Substitutions in a nanobody directed at a DUF6974 protein

The starting design is a 123-residue nanobody, modelled against a helix, a loop and a strand of a DUF6974 domain-containing protein from Alphaproteobacteria. All structures and outcomes here are computed predictions, plausible but not verified by measurement.

Target sequence: MLVNFTSGVFRSEKEMELYQFRWSQVRDKYLPLLREQGLVRYAGMKIWNKHGKTQMGWLFEYSDPEAYKRCQSIFKEIEADMGDLELQLTAYRGVVIEDYDWKS

Starting design: QVQLQESGGGLVQAGSSLRLACAATGSTVNIIFTGWYRQAPGKQRGMVAIIFSDGGTRYADSVKGRFTISRDNAKNTVYLQMNSLKPEDTATYYCHARQFIYHGDDSTLLSYWGQGTQVTVSS

Co-folded model of the target and the binder:
């Protein structure tokens, strides 16, 4: 199992909100496609503890590294729906070595 | 940096064909997609056709079956072949691209627009 956490820093709160809104308009189309390719879990978040930054985080959990690769073309299509908003991205990727799920 | 230059617009009769070209110059690695968008006076800019880095394509419903997007990687040029043109296709056509710029483990997602080329289709 591979986990990706990506943070995005936007130029303004208005642009971050517009990006989130556009995602909300298309996510019902794309989340099932990603699931079919091996996305196991998705969580989007607004990052609140980084002073002076307008920042979101996205957690993606994949069944294996090949699932991550299969999803990349779908993410390119998602970006075509997100408009022309610019952002700075930082990504962390790791293989899961401990996994506890108290919600199931 | 990427610069986009459109060409191939003009005035044509309904039913005619035109081929638009979008030449990209500068650092063109990691472009996610290149596409054509159009805007008529008083209307919002809308997607016409997109070609993704893996070769996949997307078309607006109003142009499916009439327009074809293609890419020549040797020339860094994306083409829009427009067949069976209608007066409703009259617009300024813009080339648009999005690009990842990598800085080690970080990246920046950027957007570029061309200046536009006019297509006018008379009845």
């Amino acid at each position: 199992m591979l986990v990706n956490f990506t943070s995005g820093v936007f130029r303004s709160e208005k642009e971050m909100e517009l990006y989130q809104f556009r995602w909300s308009q298309v996510r019902d189309k794309y989340l099932p496609l990603l699931r079919e390719q091996g996305l196991v879990r998705y969580a989007g978040m607004k990052i609140w503890n980084k002073h002076g930054k307008t920042q979101m985080g996205w957690l993606f959990e994949y069944s294996d590294p090949e699932a991550y690769k299969r999803c990349q073309s779908i993410f390119k299509e998602i970006e075509a729906d997100m408009g022309d908003l610019e952002l700075q991205l930082t990504a962390y990727r790791g293989v899961v070595i401990e996994d506890y799920d108290w919600k199931s | 940096q990427v610069q986009l230059q459109e060409s191939g617009g003009g005035l044509v009769q309904a039913g005619s064909s035109l081929r638009l070209a979008c030449a990209a110059t500068g650092s063109t690695v990691n472009i996610i997609f290149t596409g054509w968008y159009r805007q008529a006076p008083g209307k919002q800019r809308g997607m016409v056709a997109i070609i993704f880095s893996d070769g996949g394509t997307r078309y607006a419903d109003s142009v499916k079956g009439r327009f074809t997007i293609s890419r020549d990687n040797a020339k860094n040029t994306v083409y829009l072949q427009m067949n069976s043109l209608k007066p409703e296709d009259t617009a300024t056509y813009y080339c648009h691209a999005r690009q990842f710029i990598y800085h080690g483990d970080d990246s920046t997602l950027l957007s570029y627009w061309g200046q536009g080329t006019q297509v006018t289709v008379s009845s």

Numbering is sequential along each chain. Binder Ile32 and Phe33 (CDR1) and Phe52, Ser53 and Arg58 (CDR2) meet the target helix around Lys76 to Asp81. In CDR3, Arg98 forms a salt bridge with target Glu79, while Ser107 and Leu109 pair backbone to backbone with the target strand at Leu89 and Leu87. Binder His96, Ser111 and framework Trp113 gather around Asp84 in the target loop. Each design is made from and compared with the best so far, called the reference. Residues are the binder's unless attributed to the target.

With tryptophan in place of Phe52, predicted binding is essentially unchanged. The indole covers the same target residues, Lys76, Glu77 and Ala80, and adds a hydrogen bond to that lysine's backbone. Ile32 and Ser53 lose their contacts with the lysine, perhaps cancelling the gain.

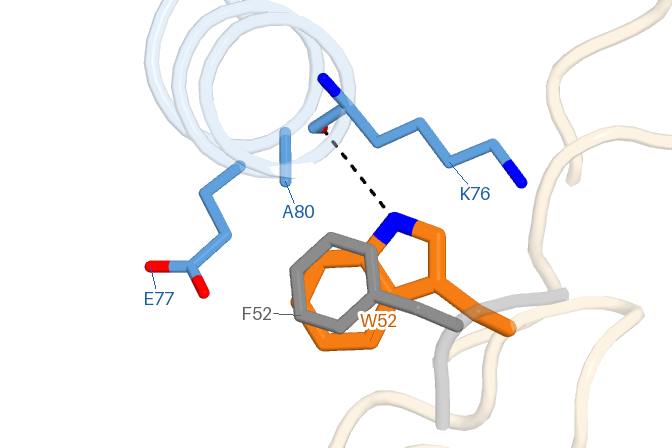
Tryptophan in place of Phe52 beside target Lys76, Glu77 and Ala80, with the old side chain gray, the new one orange and target residues blue. Dashes in these pictures mark polar contacts in a single prediction; a bond that most other predictions lack is treated as absent in the text.

Lysine in place of Arg98, together with valine in place of Asp106, raises predicted affinity, and this design becomes the reference. Lysine keeps the salt bridge to target Glu79 and the bonds to the target backbone at Gly83 and Leu85. Valine trades a hydrogen bond with target Thr90 for packing against target Gln88. Its β-branched shape may suit strand pairing, and it removes a charge near an acidic surface, but this design cannot separate the two substitutions.

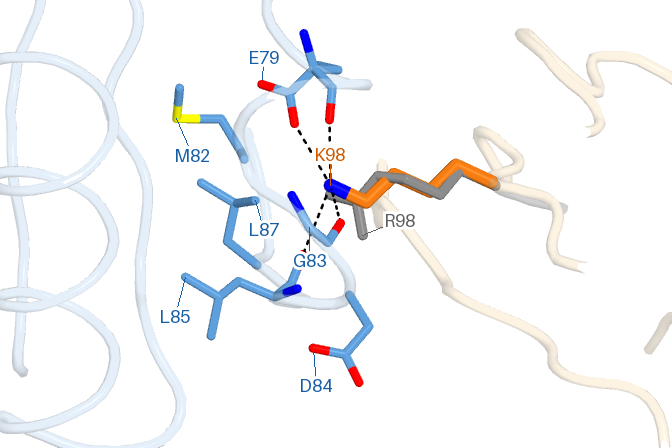
Lysine in place of Arg98, near target Glu79, Gly83, Asp84 and Leu85.

Tryptophan in place of Phe33 ranks far worse. The phenyl ring lies against target Glu79 and Ala80, whereas the variant cannot be placed reliably on the target. The larger ring may not fit there.

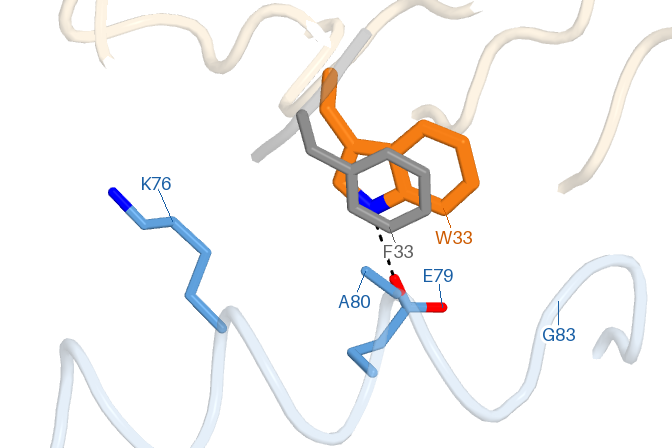
Tryptophan in place of Phe33, near target Glu79 and Ala80.

Glutamine in place of Phe100 improves predicted binding and is carried forward. Phenylalanine rests on target Leu89, which glutamine hardly reaches. Leu109 now packs against that leucine, and Ser111 regains a bond to the backbone of target Asp84, though Lys98 loses some contact. Removing the ring may let CDR3 settle more closely.

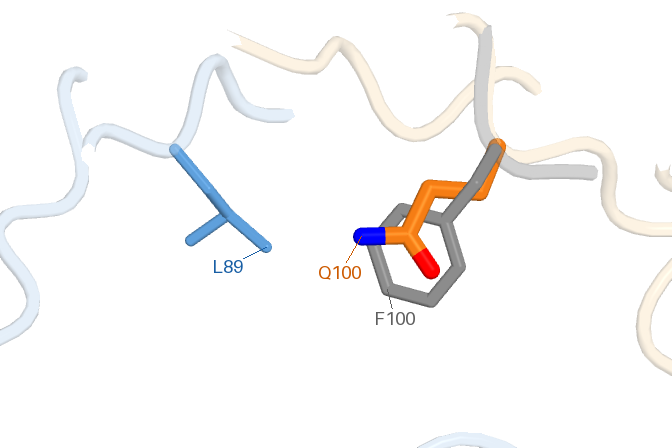
Glutamine in place of Phe100, beside target Leu89.

For asparagine in place of Phe33 with tyrosine in place of Ser107, predicted affinity falls. Tyrosine preserves the backbone pairing with target Leu89 and adds packing, but asparagine only grazes target Ala80, and Ile32 and Ser53 lose their helix contacts. The missing phenyl ring is a plausible cause, though not isolated here.

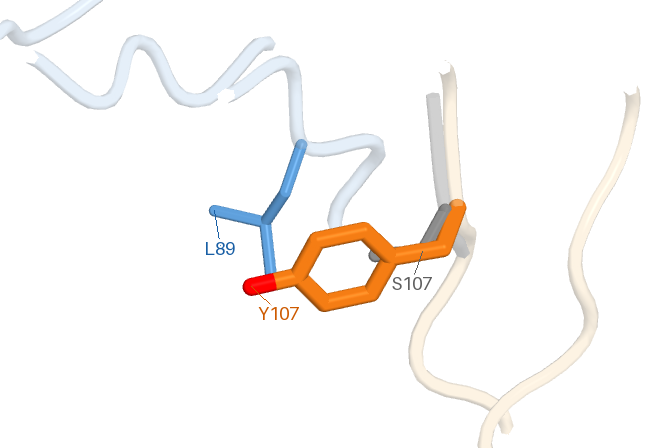
Tyrosine in place of Ser107, beside target Leu89.

Leucine in place of Thr108 makes little difference to predicted binding. Threonine brushes target Leu87 and Gln88, and leucine packs more fully on the glutamine, apparently to little benefit.

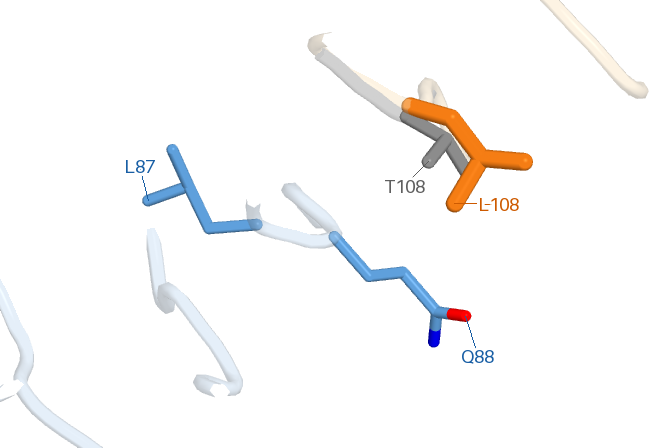
Leucine in place of Thr108, near target Leu87 and Gln88.

Arginine in place of Lys98 and aspartate in place of Val106, both starting residues, greatly reduce predicted binding. Arginine keeps the salt bridge but loses the backbone bond to target Gly83. Aspartate recovers its bond to target Thr90 at the expense of packing on target Gln88, and Ile32 and Leu109 release target Glu79. The recovered bond may not repay the cost of shielding a charge from water.

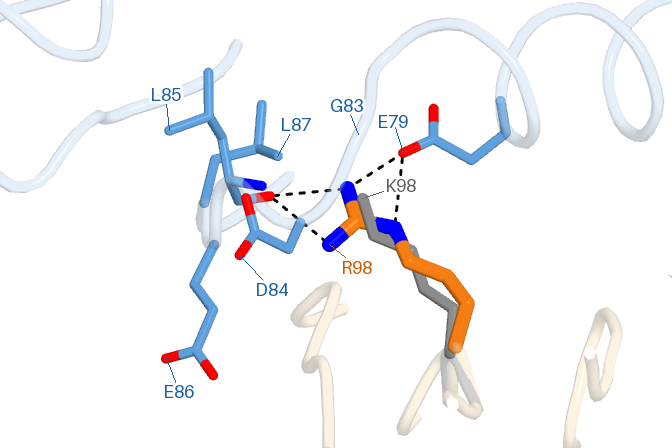
Arginine in place of Lys98, near target Glu79, Gly83, Asp84 and Leu85.

A design with glutamine in place of Phe33 ranks worse. Like asparagine, glutamine gives up the packing on target Glu79 and scarcely meets target Ala80. Ile32 and Ser53 again lose contact, and a salt bridge from Asp54 to target Lys76 does not compensate. The ring seems to help seat its neighbours on the helix.

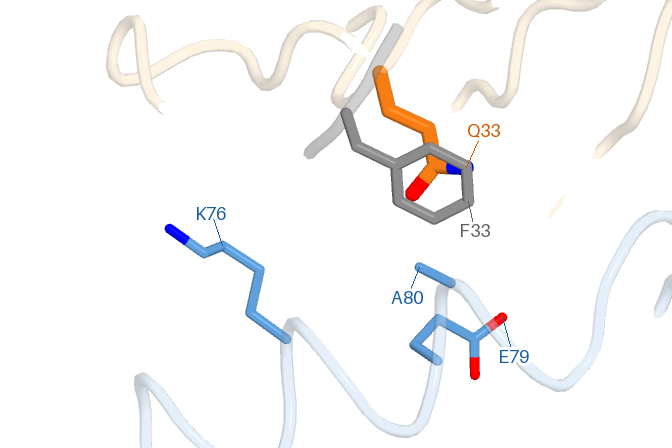
Glutamine in place of Phe33, near target Lys76, Glu79 and Ala80.

With isoleucine in place of Phe33 and aspartate in place of Ser111, predicted affinity falls sharply. No dependable binding mode emerges. Isoleucine lacks the flat ring, and aspartate would put negative charge where serine bonds to target Asp84 and Glu86; either could be responsible.

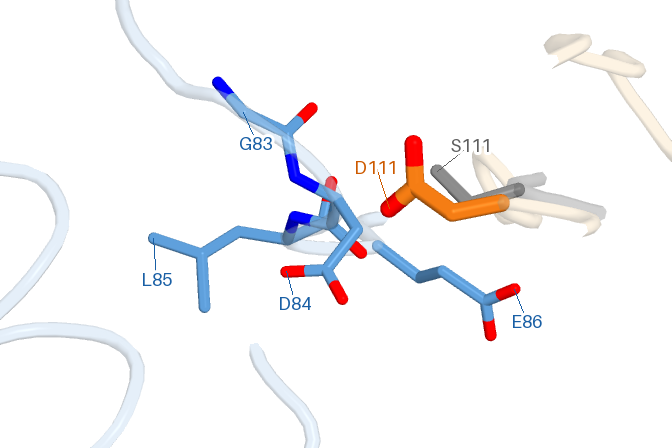
Aspartate in place of Ser111, near target Asp84 and Glu86, with the variant laid onto the reference's pose.

Tyrosine in place of Leu110 ranks far worse. Both side chains make only glancing contact with target Glu86. Neighbouring Ser111 loses its bond to the backbone of target Asp84, but the contacts do not explain so large a fall.

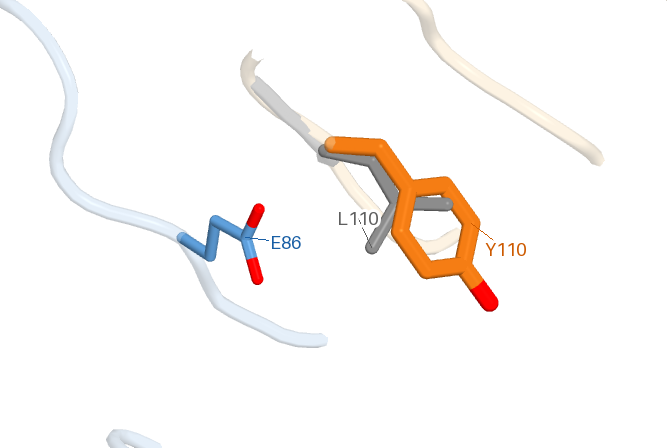
Tyrosine in place of Leu110, beside target Glu86.

Arginine in place of Ser111 lowers predicted affinity steeply. It keeps serine's hydrogen bonds to target Asp84 and Glu86, yet forms no salt bridge with either and approaches the like charge of target Arg11. Ile32 and Phe33 also lose their packing on target Glu79. Repulsion and bulk may outweigh the attraction of the acidic loop.

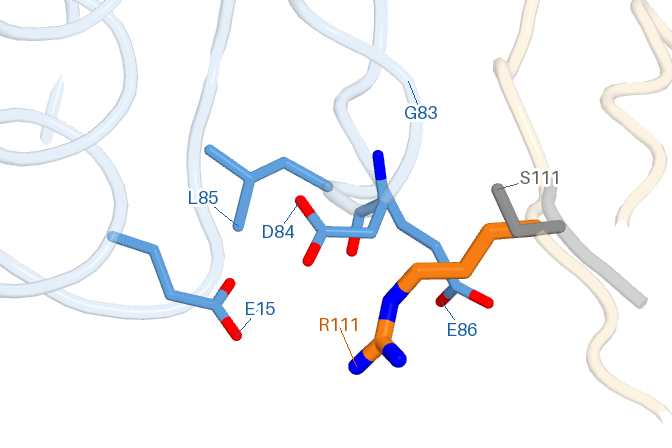
Arginine in place of Ser111, near target Glu15, Asp84 and Glu86.

With asparagine in place of Asp105, predicted affinity rises, giving a new reference. Aspartate only skims target Leu89 to Ala91. Asparagine bonds to the backbone of target Ala91 through both its main chain and its side chain, extending the strand pairing. The likely advantage is that an amide can donate a hydrogen bond, which a carboxylate cannot.

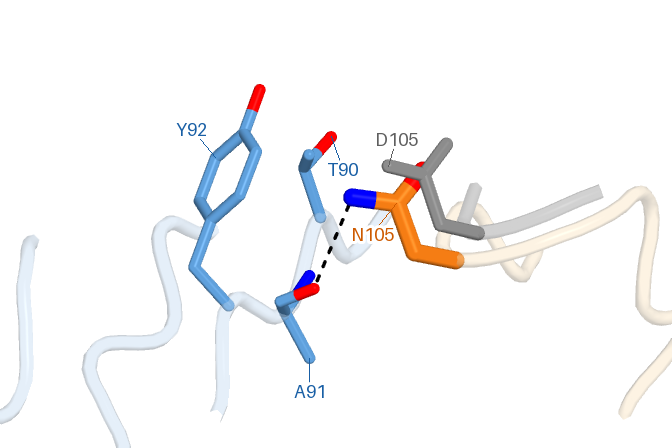
Asparagine in place of Asp105, near target Thr90, Ala91 and Tyr92.

Leucine in place of Phe52 reduces predicted binding. Where the ring spans target Lys76, Glu77 and Ala80, leucine packs only on the glutamate. Ile50 picks up the alanine, but Phe33 loses target Glu79. This face of the helix appears to need a broad side chain.

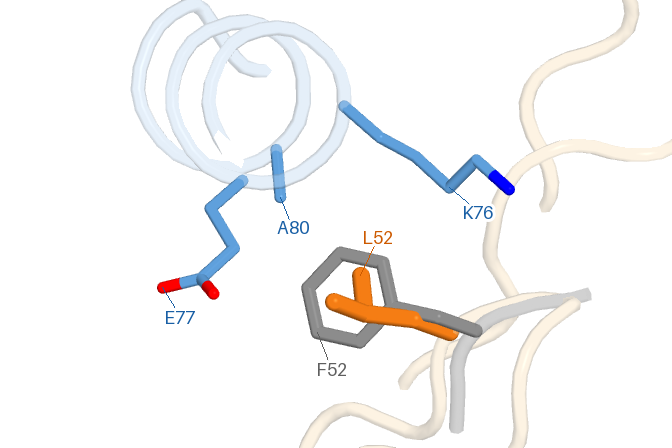
Leucine in place of Phe52, near target Lys76, Glu77 and Ala80.

Combining leucine in place of Phe52 with arginine in place of Ser53 ranks worse. Leucine again covers less of the helix, and arginine exchanges serine's hydrogen bond to target Lys76 for no lasting contact. Since leucine alone also lowers predicted affinity, arginine's share is uncertain.

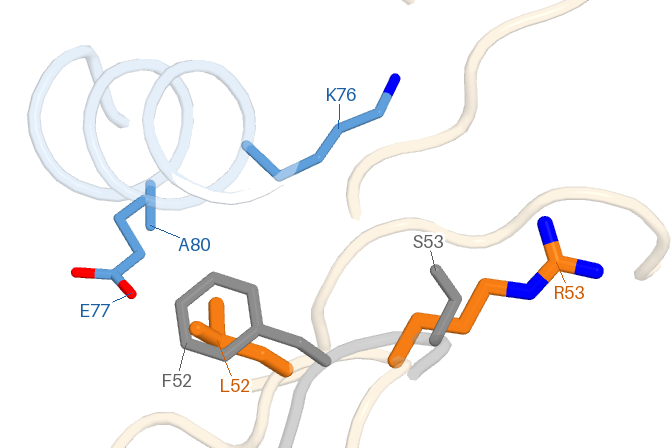
Leucine in place of Phe52 and arginine in place of Ser53, near target Lys76, Glu77 and Ala80.

Asparagine in place of Ile50, in CDR2, leaves predicted affinity about level. Both sit at the fringe of target Ala80. Ser111 loses its bond to the backbone of target Asp84, as it does with Tyr110, so that loss alone is probably not costly.

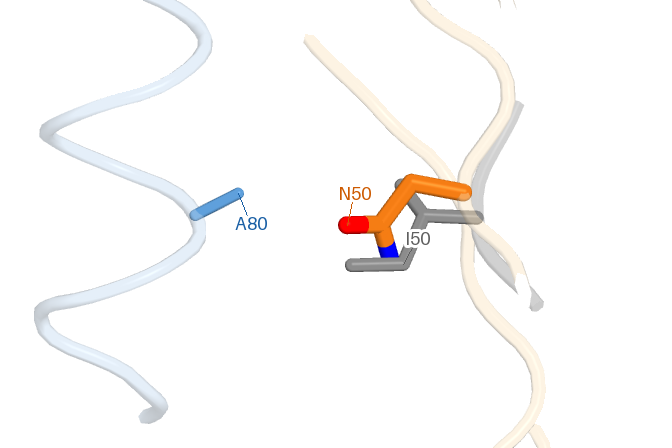
Asparagine in place of Ile50, beside target Ala80.

Predicted binding with isoleucine in place of Leu110 is much the same. The two isomers touch target Glu86 equally lightly, and other contacts hold.

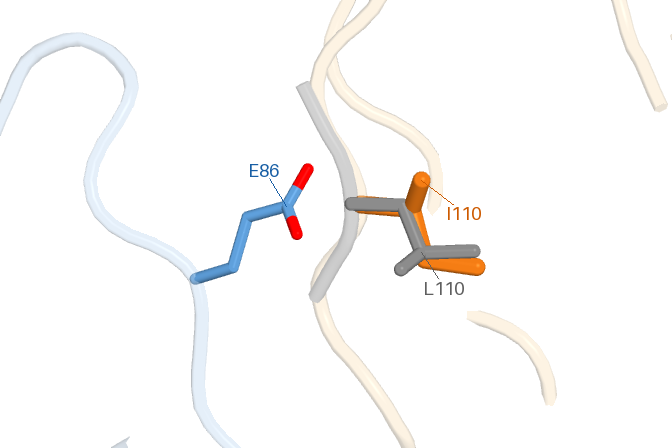
Isoleucine in place of Leu110, beside target Glu86.

Tryptophan in place of Phe52, paired with arginine in place of Lys98, ranks about the same as the reference. The indole spans the same helix residues as the phenyl ring. Arginine keeps the salt bridge to target Glu79 and bonds to the target backbone at Asp84 instead of Gly83. Arginine is thus tolerated with Val106 present, suggesting that position 106 drove the earlier paired results, although the backgrounds differ.

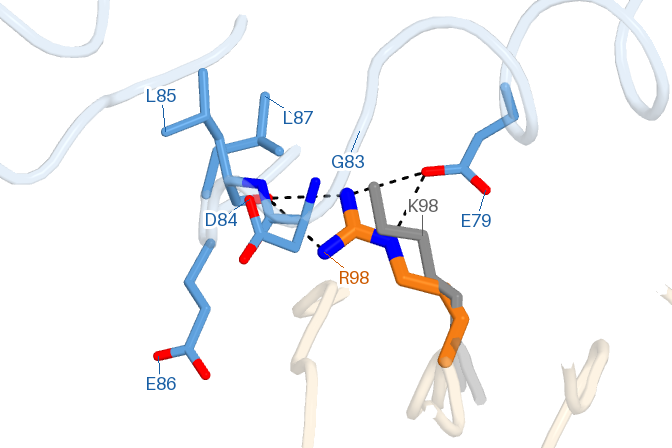
Arginine in place of Lys98, near target Glu79, Gly83, Asp84 and Leu85.

Methionine in place of Phe33 with asparagine in place of His96 ranks far worse. The variant finds no convincing position on the target. Two rings are removed at once, one from target Glu79 and Ala80 and one from target Asp84, so their contributions cannot be separated.

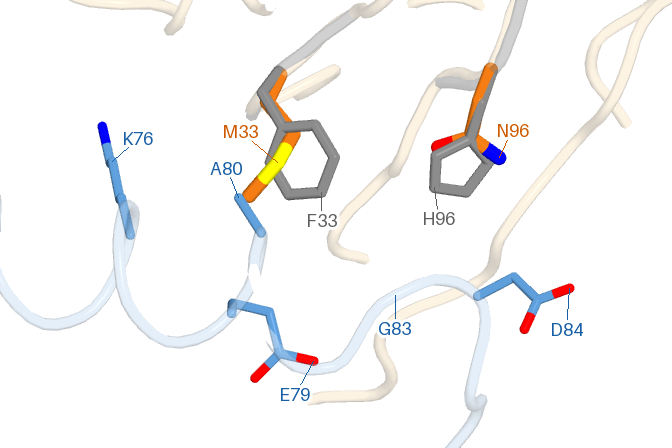
Methionine in place of Phe33 and asparagine in place of His96, near target Glu79, Ala80 and Asp84, with the variant laid onto the reference's pose.

Methionine in place of Leu110 leaves predicted binding effectively unchanged. Like leucine, it just reaches target Glu86. The position seems to accept nonaromatic hydrophobic side chains of similar size.

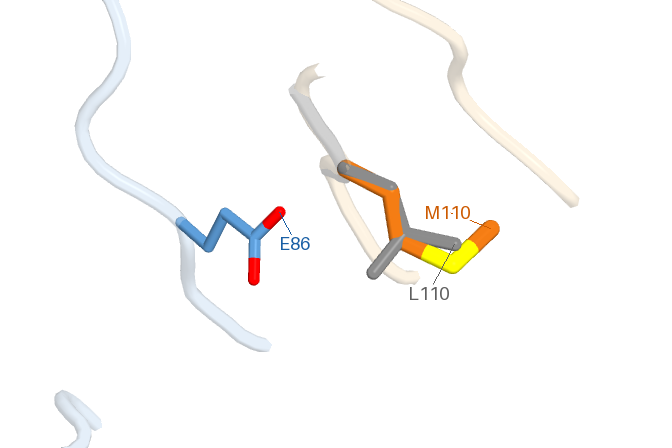
Methionine in place of Leu110, beside target Glu86.

The best design carries Lys98, Gln100, Asn105 and Val106, all in CDR3. It ranks far better than the start, and its interface is predicted with confidence.

Final design: QVQLQESGGGLVQAGSSLRLACAATGSTVNIIFTGWYRQAPGKQRGMVAIIFSDGGTRYADSVKGRFTISRDNAKNTVYLQMNSLKPEDTATYYCHAKQQIYHGNVSTLLSYWGQGTQVTVSS

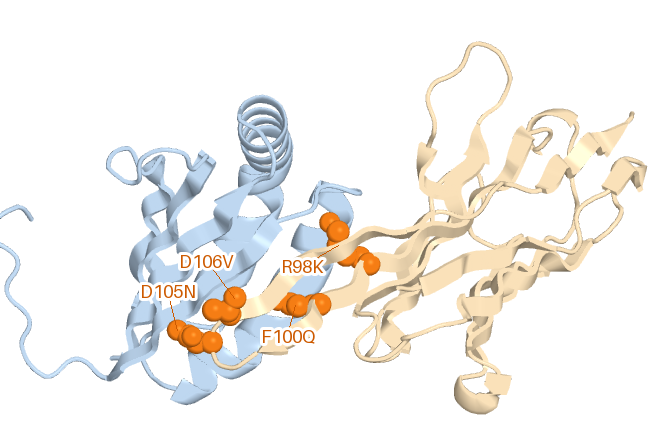
The whole final complex, with the target pale blue, the binder pale orange and side chains that differ from the start as orange spheres.

On the target helix, the predictions favor phenylalanine at binder position 33, where every design with a replacement ranks worse, and an aromatic ring at 52. Position 98 suits lysine or arginine, facing target Glu79 and the loop backbone. Arg58, bridging target Glu77 and Asp81, and Trp113, bonded to target Asp84, remain in the interface but are untested. Along the target strand, the predictions favor backbone pairing through 105, 107 and 109, with asparagine at 105, probably valine at 106, and glutamine over phenylalanine at 100. Position 111 is best left as a small, neutral serine, while 50 and 108 tolerate the changes tried. The choices to avoid are aspartate at 105 and probably 106, leucine at 52, tyrosine at 110, arginine at 111 and any loss of Phe33.